User: A lysine in a loop of my target, a bacterial DUF4406 domain-containing protein, faces several heavy-chain loops of an antibody Fv. What does this site want?

Target: MYIMIAGPYTSGSKNREKWKQNHKKMNKVAYEVHLKGHIPVIGVNVALPIIETVGFDKFEELMMPISLAMAHKCDAVLRIGGASIGADQEVEIFKGKGLPVYYNIDQISLEKV

Starting Fv: VH: QVQLVQSGAEVKKPGSSVKVSCKASGGIFEDDIFSWVRQAPGQGLEWMGWIFVLLRRTNYAQKFQGRVIITADESSNTAYMELNSLKSEDTAVYYCAKDPDVDYDDDDDDDQDYLDIWGQGTMVTVSS VL: DIVLTQTPLSLPVSLGDQASISCRSSQSILYDNGKLLIHWYLQKPGQSPKLLIYKTSNRASGVPDRFSGSGSGTDFTLKISRVEAEDLGVYFCSQRVGEQPTTFGAGTKLELK

Predicted structure:
């Protein structure tokens, strides 16, 4: 499955080290999804390199629109971390489609039988 | 040390607009979050909204949604608050304030910041 | 929105008295098991508010140690061990959780009897 990892990134904080920690947590979880034989998808990993290139004043234009578009292409979502309006918006796409919503890595079955 | 210097007092007619400026000196303006807070005479503090300059992200109090516009100009290190369709009830002192600088080694980042530095306030009087 | 209720609204004192101001919140638990934190501001007559106590119990720079903040859950307290003339004014409690709106208590006026 293509499994989106939905979690906080900026968290309403201006602390860029917190942003890095949140991003690292998403990537660590993505590796666990990979070990289970699934394809991890993180919207931040697609949008952020573009934002770093064209400027952070484009953040609102790029981050959520790209992430939501990618969510529509995924089979399931894994919700991690604390409060995040953006992560909850991603989860709502999967709920609206009746697709799996996971809250713990242990809920995800190995891809191979 | 960071200072916030606001534009001078204004007298406005009902139905008009006001734009208050808040110039930051010192610090790194583009990384800052600025809030606007007003205080009617003899009343308490009322939060109007904030801007995260880096992201151009704004958040407005529901009471002011549709009437308030908060902007920032990085070239002049100035934040602005514009309030439209003024009423006599909008007579108040308008303050800008900024969030604290990032604490470089706080492992307990709780995302519950305060208003560290306040401007001197701008009196806006709305009368016919 | 988190509602903050301050009591009392007016606190008449004599110089040298102890003073205690309460701030009660409408919520106690944040998303992700975080604890609500309260900030305190003092506004002296004719002046802008100034930060006094941040994150419940931390004194801002230059604030005398006769000021102390405490509390948890929904109940928070500011104490002044010995009131001095420069302490007179209006005290506001406040909170801001992530990207949610900032709210203030209605204020407590500390004034001479």
């Amino acid at each position: 499955m293509y499994i989106m990892i939905a979690g906080p990134y900026t968290s309403g904080s201006k602390n860029r080290e917190k942003w890095k920690q949140n991003h690292k947590k998403m990537n660590k979880v993505a590796y666990e999804v990979h070990l289970k034989g699934h394809i991890p998808v993180i919207g931040v990993n697609v949008a952020l390199p573009i934002i770093e290139t064209v400027g952070f004043d484009k953040f609102e234009e790029l981050m959520m629109p790209i992430s939501l578009a990618m969510a529509h292409k995924c089979d399931a979502v894994l919700r991690i971390g604390g409060a995040s309006i953006g992560a909850d918006q991603e989860v709502e796409i999967f709920k609206g489609k009746g697709l799996p919503v996971y809250y713990n890595i242990d809920q995800i079955s190995l891809e191979k039988v | 040390q960071v200072q916030l210097v606001q534009s001078g007092a204004e007298v406005k007619k009902p139905g008009s607009s006001v734009k208050v400026s808040c110039k930051a000196s010192g610090g790194i303006f583009e990384d800052d979050i600025f809030s606007w807070v007003r205080q009617a005479p003899g009343q308490g503090l009322e939060w109007m909204g904030w801007i995260f300059v880096l992201l151009r992200r704004t958040n407005y109090a529901q009471k002011f949604q549709g009437r308030v516009i908060i902007t920032a100009d990085e070239s002049s290190n100035t934040a602005y608050m514009e309030l439209n369709s003024l009423k006599s009830e909008d007579t108040a002192v308008y303050y800008c304030a900024k969030d604290p600088d990032v604490d470089y080694d706080d492992d307990d980042d709780d995302d519950q910041d305060y208003l560290d530095i306040w401007g001197q306030g701008t009196m806006v009087t709305v009368s016919s | 929105d988190i509602v903050l209720t301050q009591t009392p609204l007016s606190l008449p004192v004599s110089l040298g008295d102890q003073a205690s101001i309460s701030c009660r919140s409408s919520q106690s638990i944040l998303y992700d098991n975080g604890k609500l934190l309260i900030h305190w501001y003092l506004q002296k007559p004719g002046q802008s508010p100034k930060l006094l106590i941040y994150k419940t119990s931390n004194r801002a720079s230059g604030v005398p140690d006769r000021f102390s903040g405490s509390g948890s859950g929904t109940d928070f307290t500011l104490k002044i061990s010995r009131v001095e003339a420069e302490d007179l004014g209006v005290y506001f409690c406040s909170q801001r959780v992530g990207e949610q709106p900032t709210t203030f208590g209605a204020g407590t006026k500390l004034e001479l009897k």

Expert: That is Lys14, in a loop leading to the helix bearing Arg16 and Trp19. All structures and binding effects here are computed, not measured, and may be mistaken. H: and L: mark the antibody's heavy and light chains, each numbered sequentially; unprefixed residues are the target's. Each mutant is compared with the baseline, the best design so far.

User: H:Phe52 rests against Lys14 and Trp19. If H:Phe52→Leu were the only difference, would binding remain the same?

Expert: No, it is predicted to decrease. No dependable pose emerges, but leucine may cover those side chains less well than a flat ring.

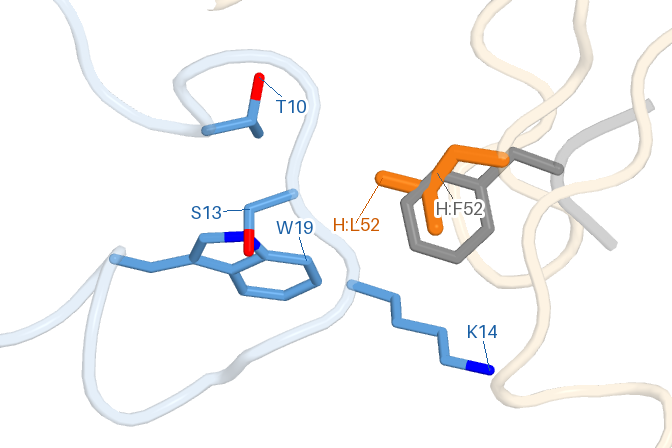
H:Phe52→Leu near Lys14 and Trp19, with the old side chain gray, the new orange and target residues blue. Each close-up shows one of several predicted models, with close polar atoms joined by dashes; the text goes by what most predictions agree on, which may be fewer bonds.

User: L:Asp32 touches Gly82 and hydrogen-bonds to its backbone. Does L:Asp32→Gly bind more tightly?

Expert: No, predicted binding is essentially unchanged. Glycine makes no lasting contact. H:Asp32 loses its salt bridge to Lys14 while H:Asp109 gains one to Lys18, perhaps compensating.

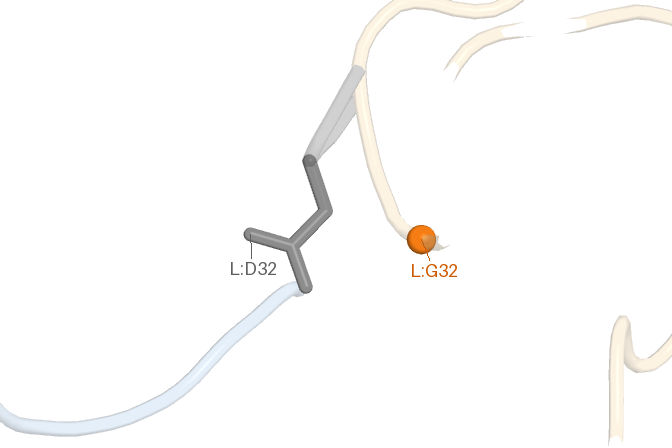
L:Asp32→Gly, with the old binder overlaid on the new pose and no target residue near enough to draw.

User: H:Arg56 touches Asp57, and H:Val102 touches Lys14 and Asn15. Is the binder improved by H:Arg56→Gly with H:Val102→Ala?

Expert: It appears not; predicted binding worsens and the pose is uncertain. Both replacements remove contact surface, so either could be responsible.

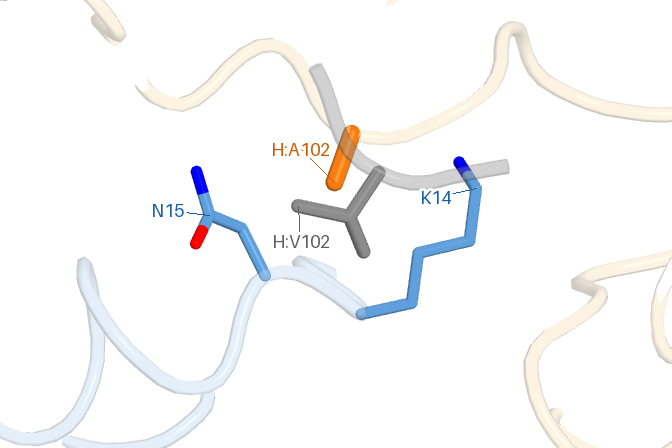
H:Val102→Ala beside Lys14 and Asn15.

User: Will the target be bound less tightly after H:Val102→Leu alone, at that contact with Lys14 and Asn15?

Expert: Yes, less tightly, by prediction. The pose is unreliable, though a longer side chain may fit this loop poorly.

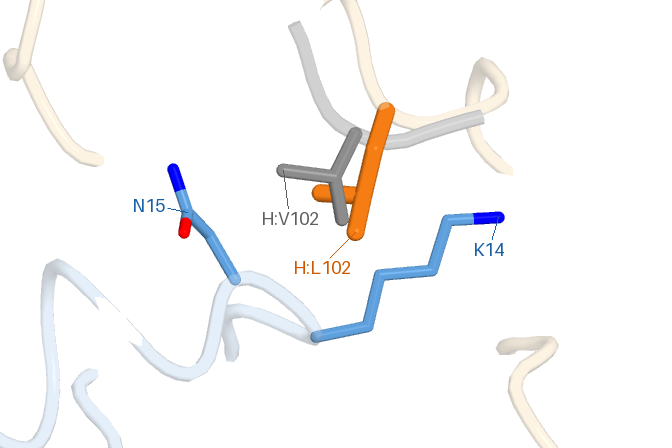
H:Val102→Leu beside Lys14 and Asn15.

User: H:Asp32 pairs with Lys14, and H:Leu54 nestles against Trp19 and Phe56. Does H:Asp32→Gly with H:Leu54→Trp make the binder stickier?

Expert: No, it is predicted to be far less sticky, with no trustworthy pose. Lost charge pairing, crowding by tryptophan or both could explain it.

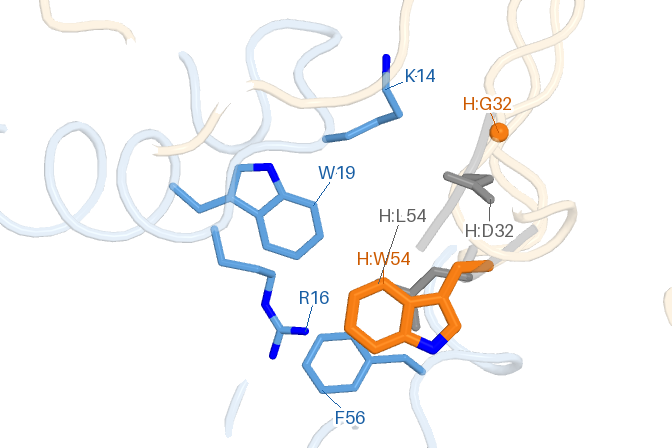
H:Asp32→Gly and H:Leu54→Trp with Lys14, Arg16, Trp19 and Phe56.

User: L:Tyr31 lies against Gly82 and Ala83. With only L:Tyr31→Arg, would binding stay the same?

Expert: Yes, predicted binding stays about the same. Arginine just grazes Ala83 and Asp88, and L:Asp32 loses its hydrogen bond to Gly82. This edge seems to contribute little, and the starting design remains the baseline.

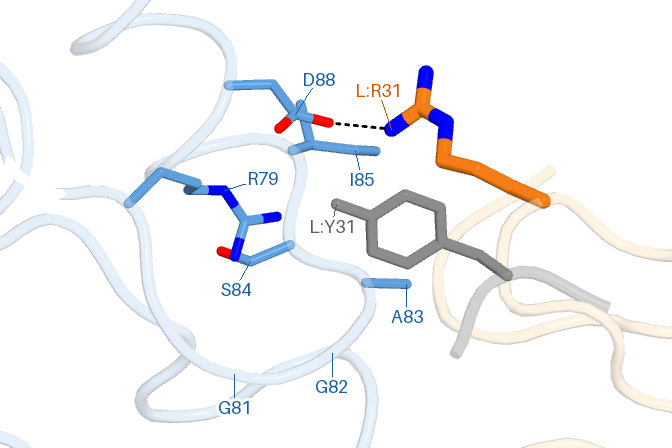
L:Tyr31→Arg near Gly82, Ala83 and Asp88.

User: Back at H:Arg56, which touches Asp57, does the H:Arg56→Lys mutant bind more tightly?

Expert: No; modelled binding is weaker and the pose doubtful. The charge is kept, so arginine's reach or broad tip may matter.

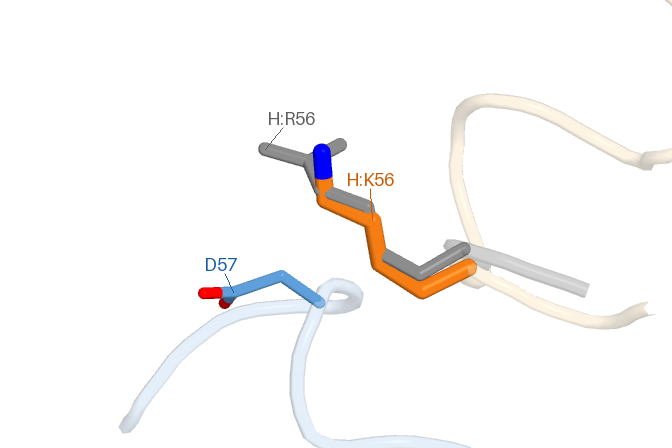
H:Arg56→Lys beside Asp57.

User: L:Glu99 touches Gly12. Is the binder improved by L:Glu99→Phe?

Expert: It appears so, with a large predicted gain, and this becomes the baseline. The ring covers Gly12 and Ser13, plausibly because glycine leaves the backbone open to a flat surface. H:Asp99 now forms a salt bridge with Lys14, H:Lys98 no longer brings its like charge close to that lysine, and H:Tyr104 reaches Arg16. These changes may contribute, despite lost contacts from H:Leu55 to Phe56 and H:Arg57 to Thr10.

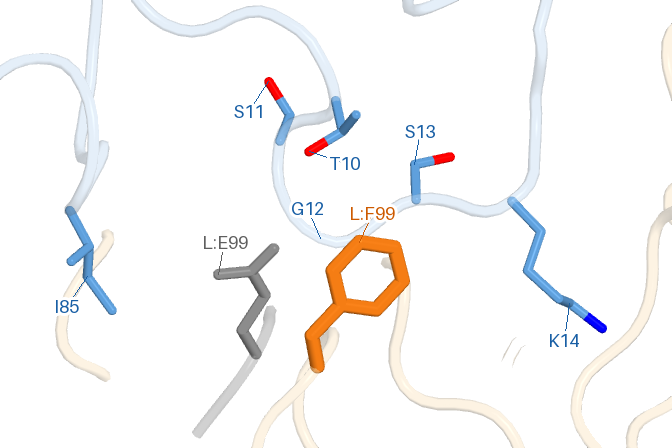
L:Glu99→Phe near Gly12, Ser13 and Lys14.

User: With L:Phe99 over Gly12 and Ser13, will the target be held less tightly after L:Phe99→Trp?

Expert: Yes, less tightly in the prediction. Tryptophan keeps those contacts and adds Thr10, but H:Asp99 loses Lys14 and H:Tyr104 loses Arg16. The larger ring may unsettle the neighboring heavy-chain loop.

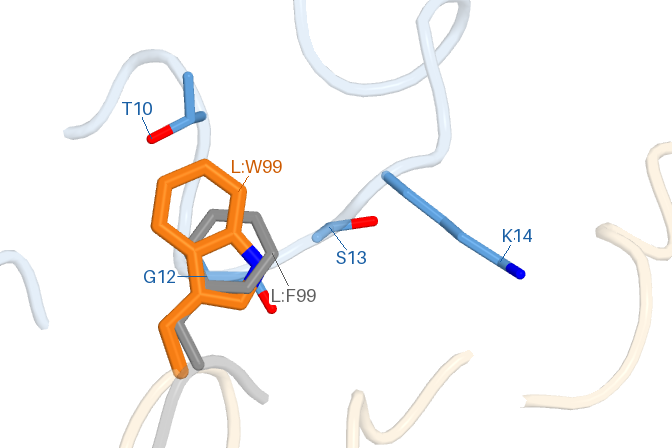
L:Phe99→Trp near Thr10, Gly12 and Ser13.

User: Does swapping that ring over Gly12 and Ser13 for an acid, L:Phe99→Asp, make the binder stickier?

Expert: No, it is predicted to be about equally sticky, so phenylalanine stays. The pose shifts: aspartate meets Ser84 and Ile85, hydrogen-bonding to the latter's backbone, while H:Trp50 covers Gly12. A different arrangement apparently makes up for the ring, so shedding negative charge cannot alone explain phenylalanine's advantage over glutamate.

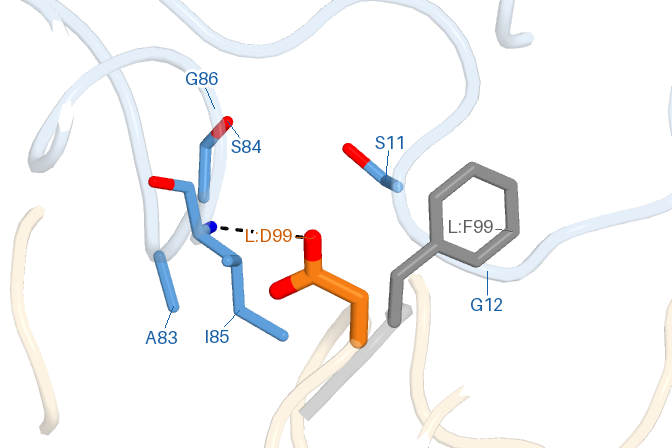
L:Phe99→Asp near Ser84 and Ile85, with the old binder overlaid on the new pose.

User: H:Val102 still touches Lys14 and Asn15. If H:Val102→Lys were the only difference, would binding hold steady?

Expert: No, it is predicted to fall. Lysine touches only Lys14, and the H:Asp99 salt bridge disappears. Like charges may add a penalty, but leucine's result suggests that length itself is unwelcome.

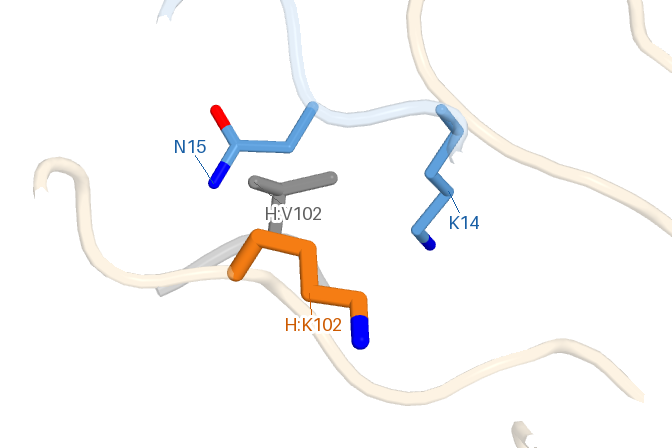
H:Val102→Lys beside Lys14 and Asn15.

User: Returning to the ring over Gly12 and Ser13, does L:Phe99→Leu bind more tightly?

Expert: No; computed binding is weaker. Leucine touches both residues and gains a backbone-to-backbone hydrogen bond with Gly12, while H:Asp32 loses its salt bridge to Lys14. Phenylalanine's shape may suit this pose better, though the contacts do not settle it.

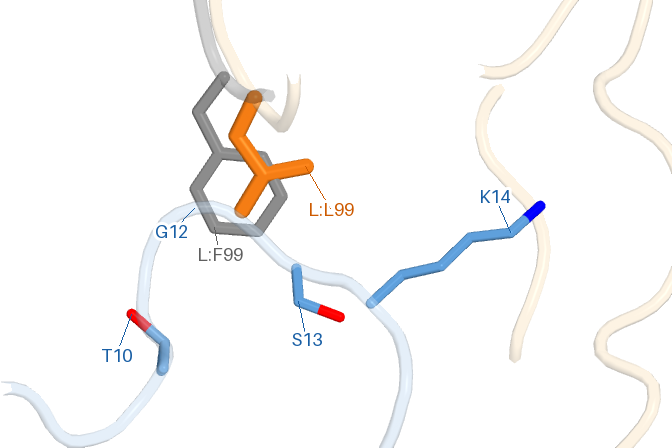
L:Phe99→Leu near Gly12 and Ser13.

User: H:Asp107 has no consistent target contact. Is the binder improved by H:Asp107→Val?

Expert: It appears so; predicted binding strengthens, making this the baseline. Valine rests against Glu17 and Gln21. H:Asp103, H:Tyr104 and H:Asp106 gain backbone hydrogen bonds to Asn15, though H:Tyr104 leaves Arg16. Removing an acid near Glu17 probably lets this very acidic loop settle closer.

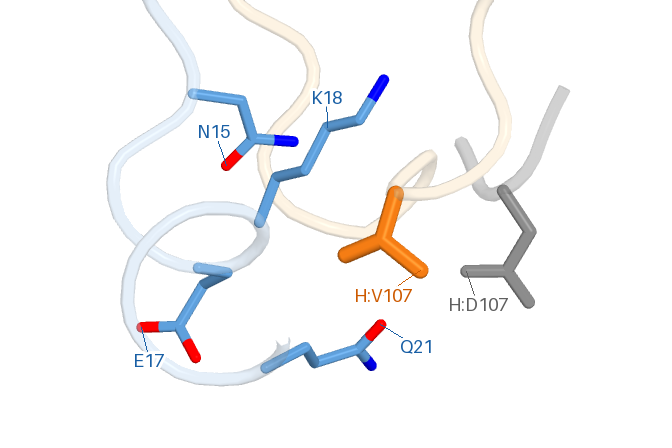
H:Asp107→Val near Asn15, Glu17 and Gln21.

User: H:Arg57 touches Glu60, and H:Pro100 hydrogen-bonds to Lys14 through its backbone. Will the target be bound less tightly after H:Arg57→Glu with H:Pro100→Val?

Expert: Yes, the prediction is looser binding. Valine keeps the backbone bond, but glutamate only brushes Glu60. Repulsion between the acids is plausible, as is lost proline rigidity; this mutant cannot separate them.

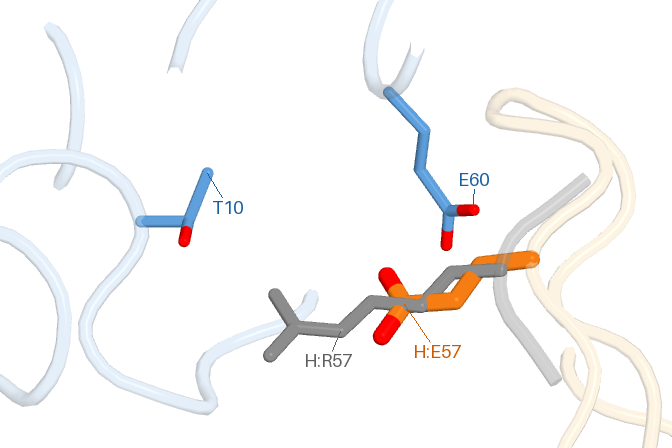
H:Arg57→Glu near Thr10 and Glu60.

User: H:Leu55 touches Trp19 and Phe59, and H:Arg57 touches Glu60. Does H:Leu55→Ile with H:Arg57→Lys make the binder stickier?

Expert: Yes, it is predicted to be stickier, and both replacements are kept. Isoleucine retains Phe59 but gives up Trp19, while lysine forms a salt bridge with Glu60. That pairing could help, but neither replacement is tested alone.

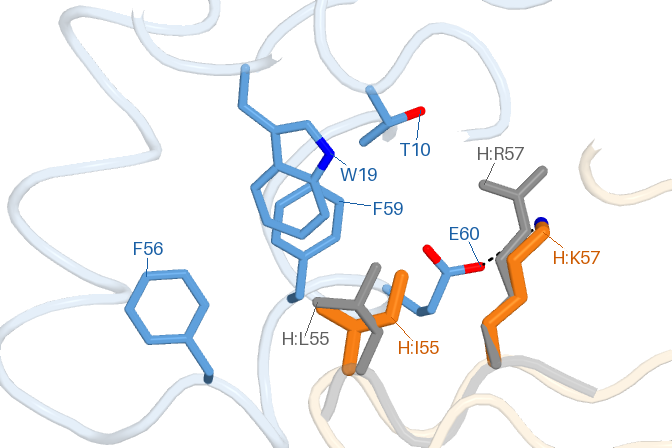
H:Leu55→Ile and H:Arg57→Lys near Trp19, Phe59 and Glu60.

User: Which design is best overall?

Expert: That last mutant, carrying L:Glu99→Phe, H:Asp107→Val, H:Leu55→Ile and H:Arg57→Lys. Its predicted binding is far better than the starting design's, and its interface is modelled with confidence.

Final Fv: VH: QVQLVQSGAEVKKPGSSVKVSCKASGGIFEDDIFSWVRQAPGQGLEWMGWIFVLIRKTNYAQKFQGRVIITADESSNTAYMELNSLKSEDTAVYYCAKDPDVDYDDVDDDDQDYLDIWGQGTMVTVSS VL: DIVLTQTPLSLPVSLGDQASISCRSSQSILYDNGKLLIHWYLQKPGQSPKLLIYKTSNRASGVPDRFSGSGSGTDFTLKISRVEAEDLGVYFCSQRVGFQPTTFGAGTKLELK

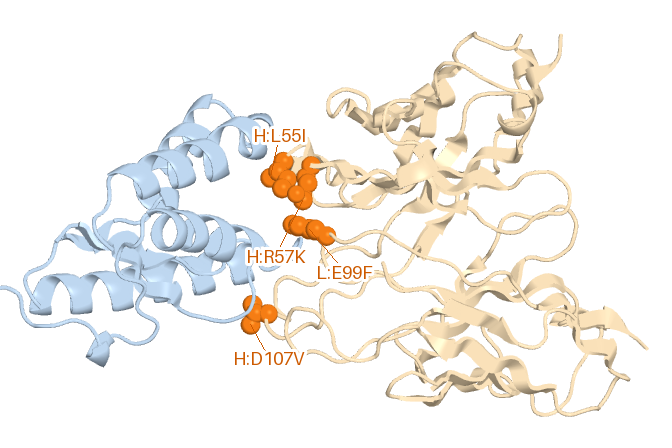
The final complex, with the target pale blue, the binder pale orange and side chains that differ from the start as orange spheres.

User: So what does this target want from a binder?

Expert: The predictions favor enclosing Lys14 with acids, H:Asp32, H:Asp99 and H:Asp113, and with nonpolar surfaces from H:Ile33, H:Phe52 and the compact H:Val102. Nearby, H:Asp31 pairs with Arg16 and H:Asp111 with Lys18, while the heavy chain's third loop offers its backbone to Asn15.

They also favor phenylalanine at L:99 over Gly12 and Ser13, although aspartate does about as well in another pose, and a small neutral side chain at H:107 against Glu17 and Gln21. The aromatic patch of Trp19, Phe56 and Phe59 is met by aliphatic H:Leu54 and H:Ile55, and the acidic Asp57 and Glu60 by H:Arg56 and H:Lys57. L:31 and L:32 look tolerant.

The predictions argue against longer side chains at H:102, leucine at H:52, lysine at H:56, and tryptophan or leucine in place of L:Phe99. Tryptophan at H:54 and an acid at H:57 are suspect too, though each appears only alongside another replacement.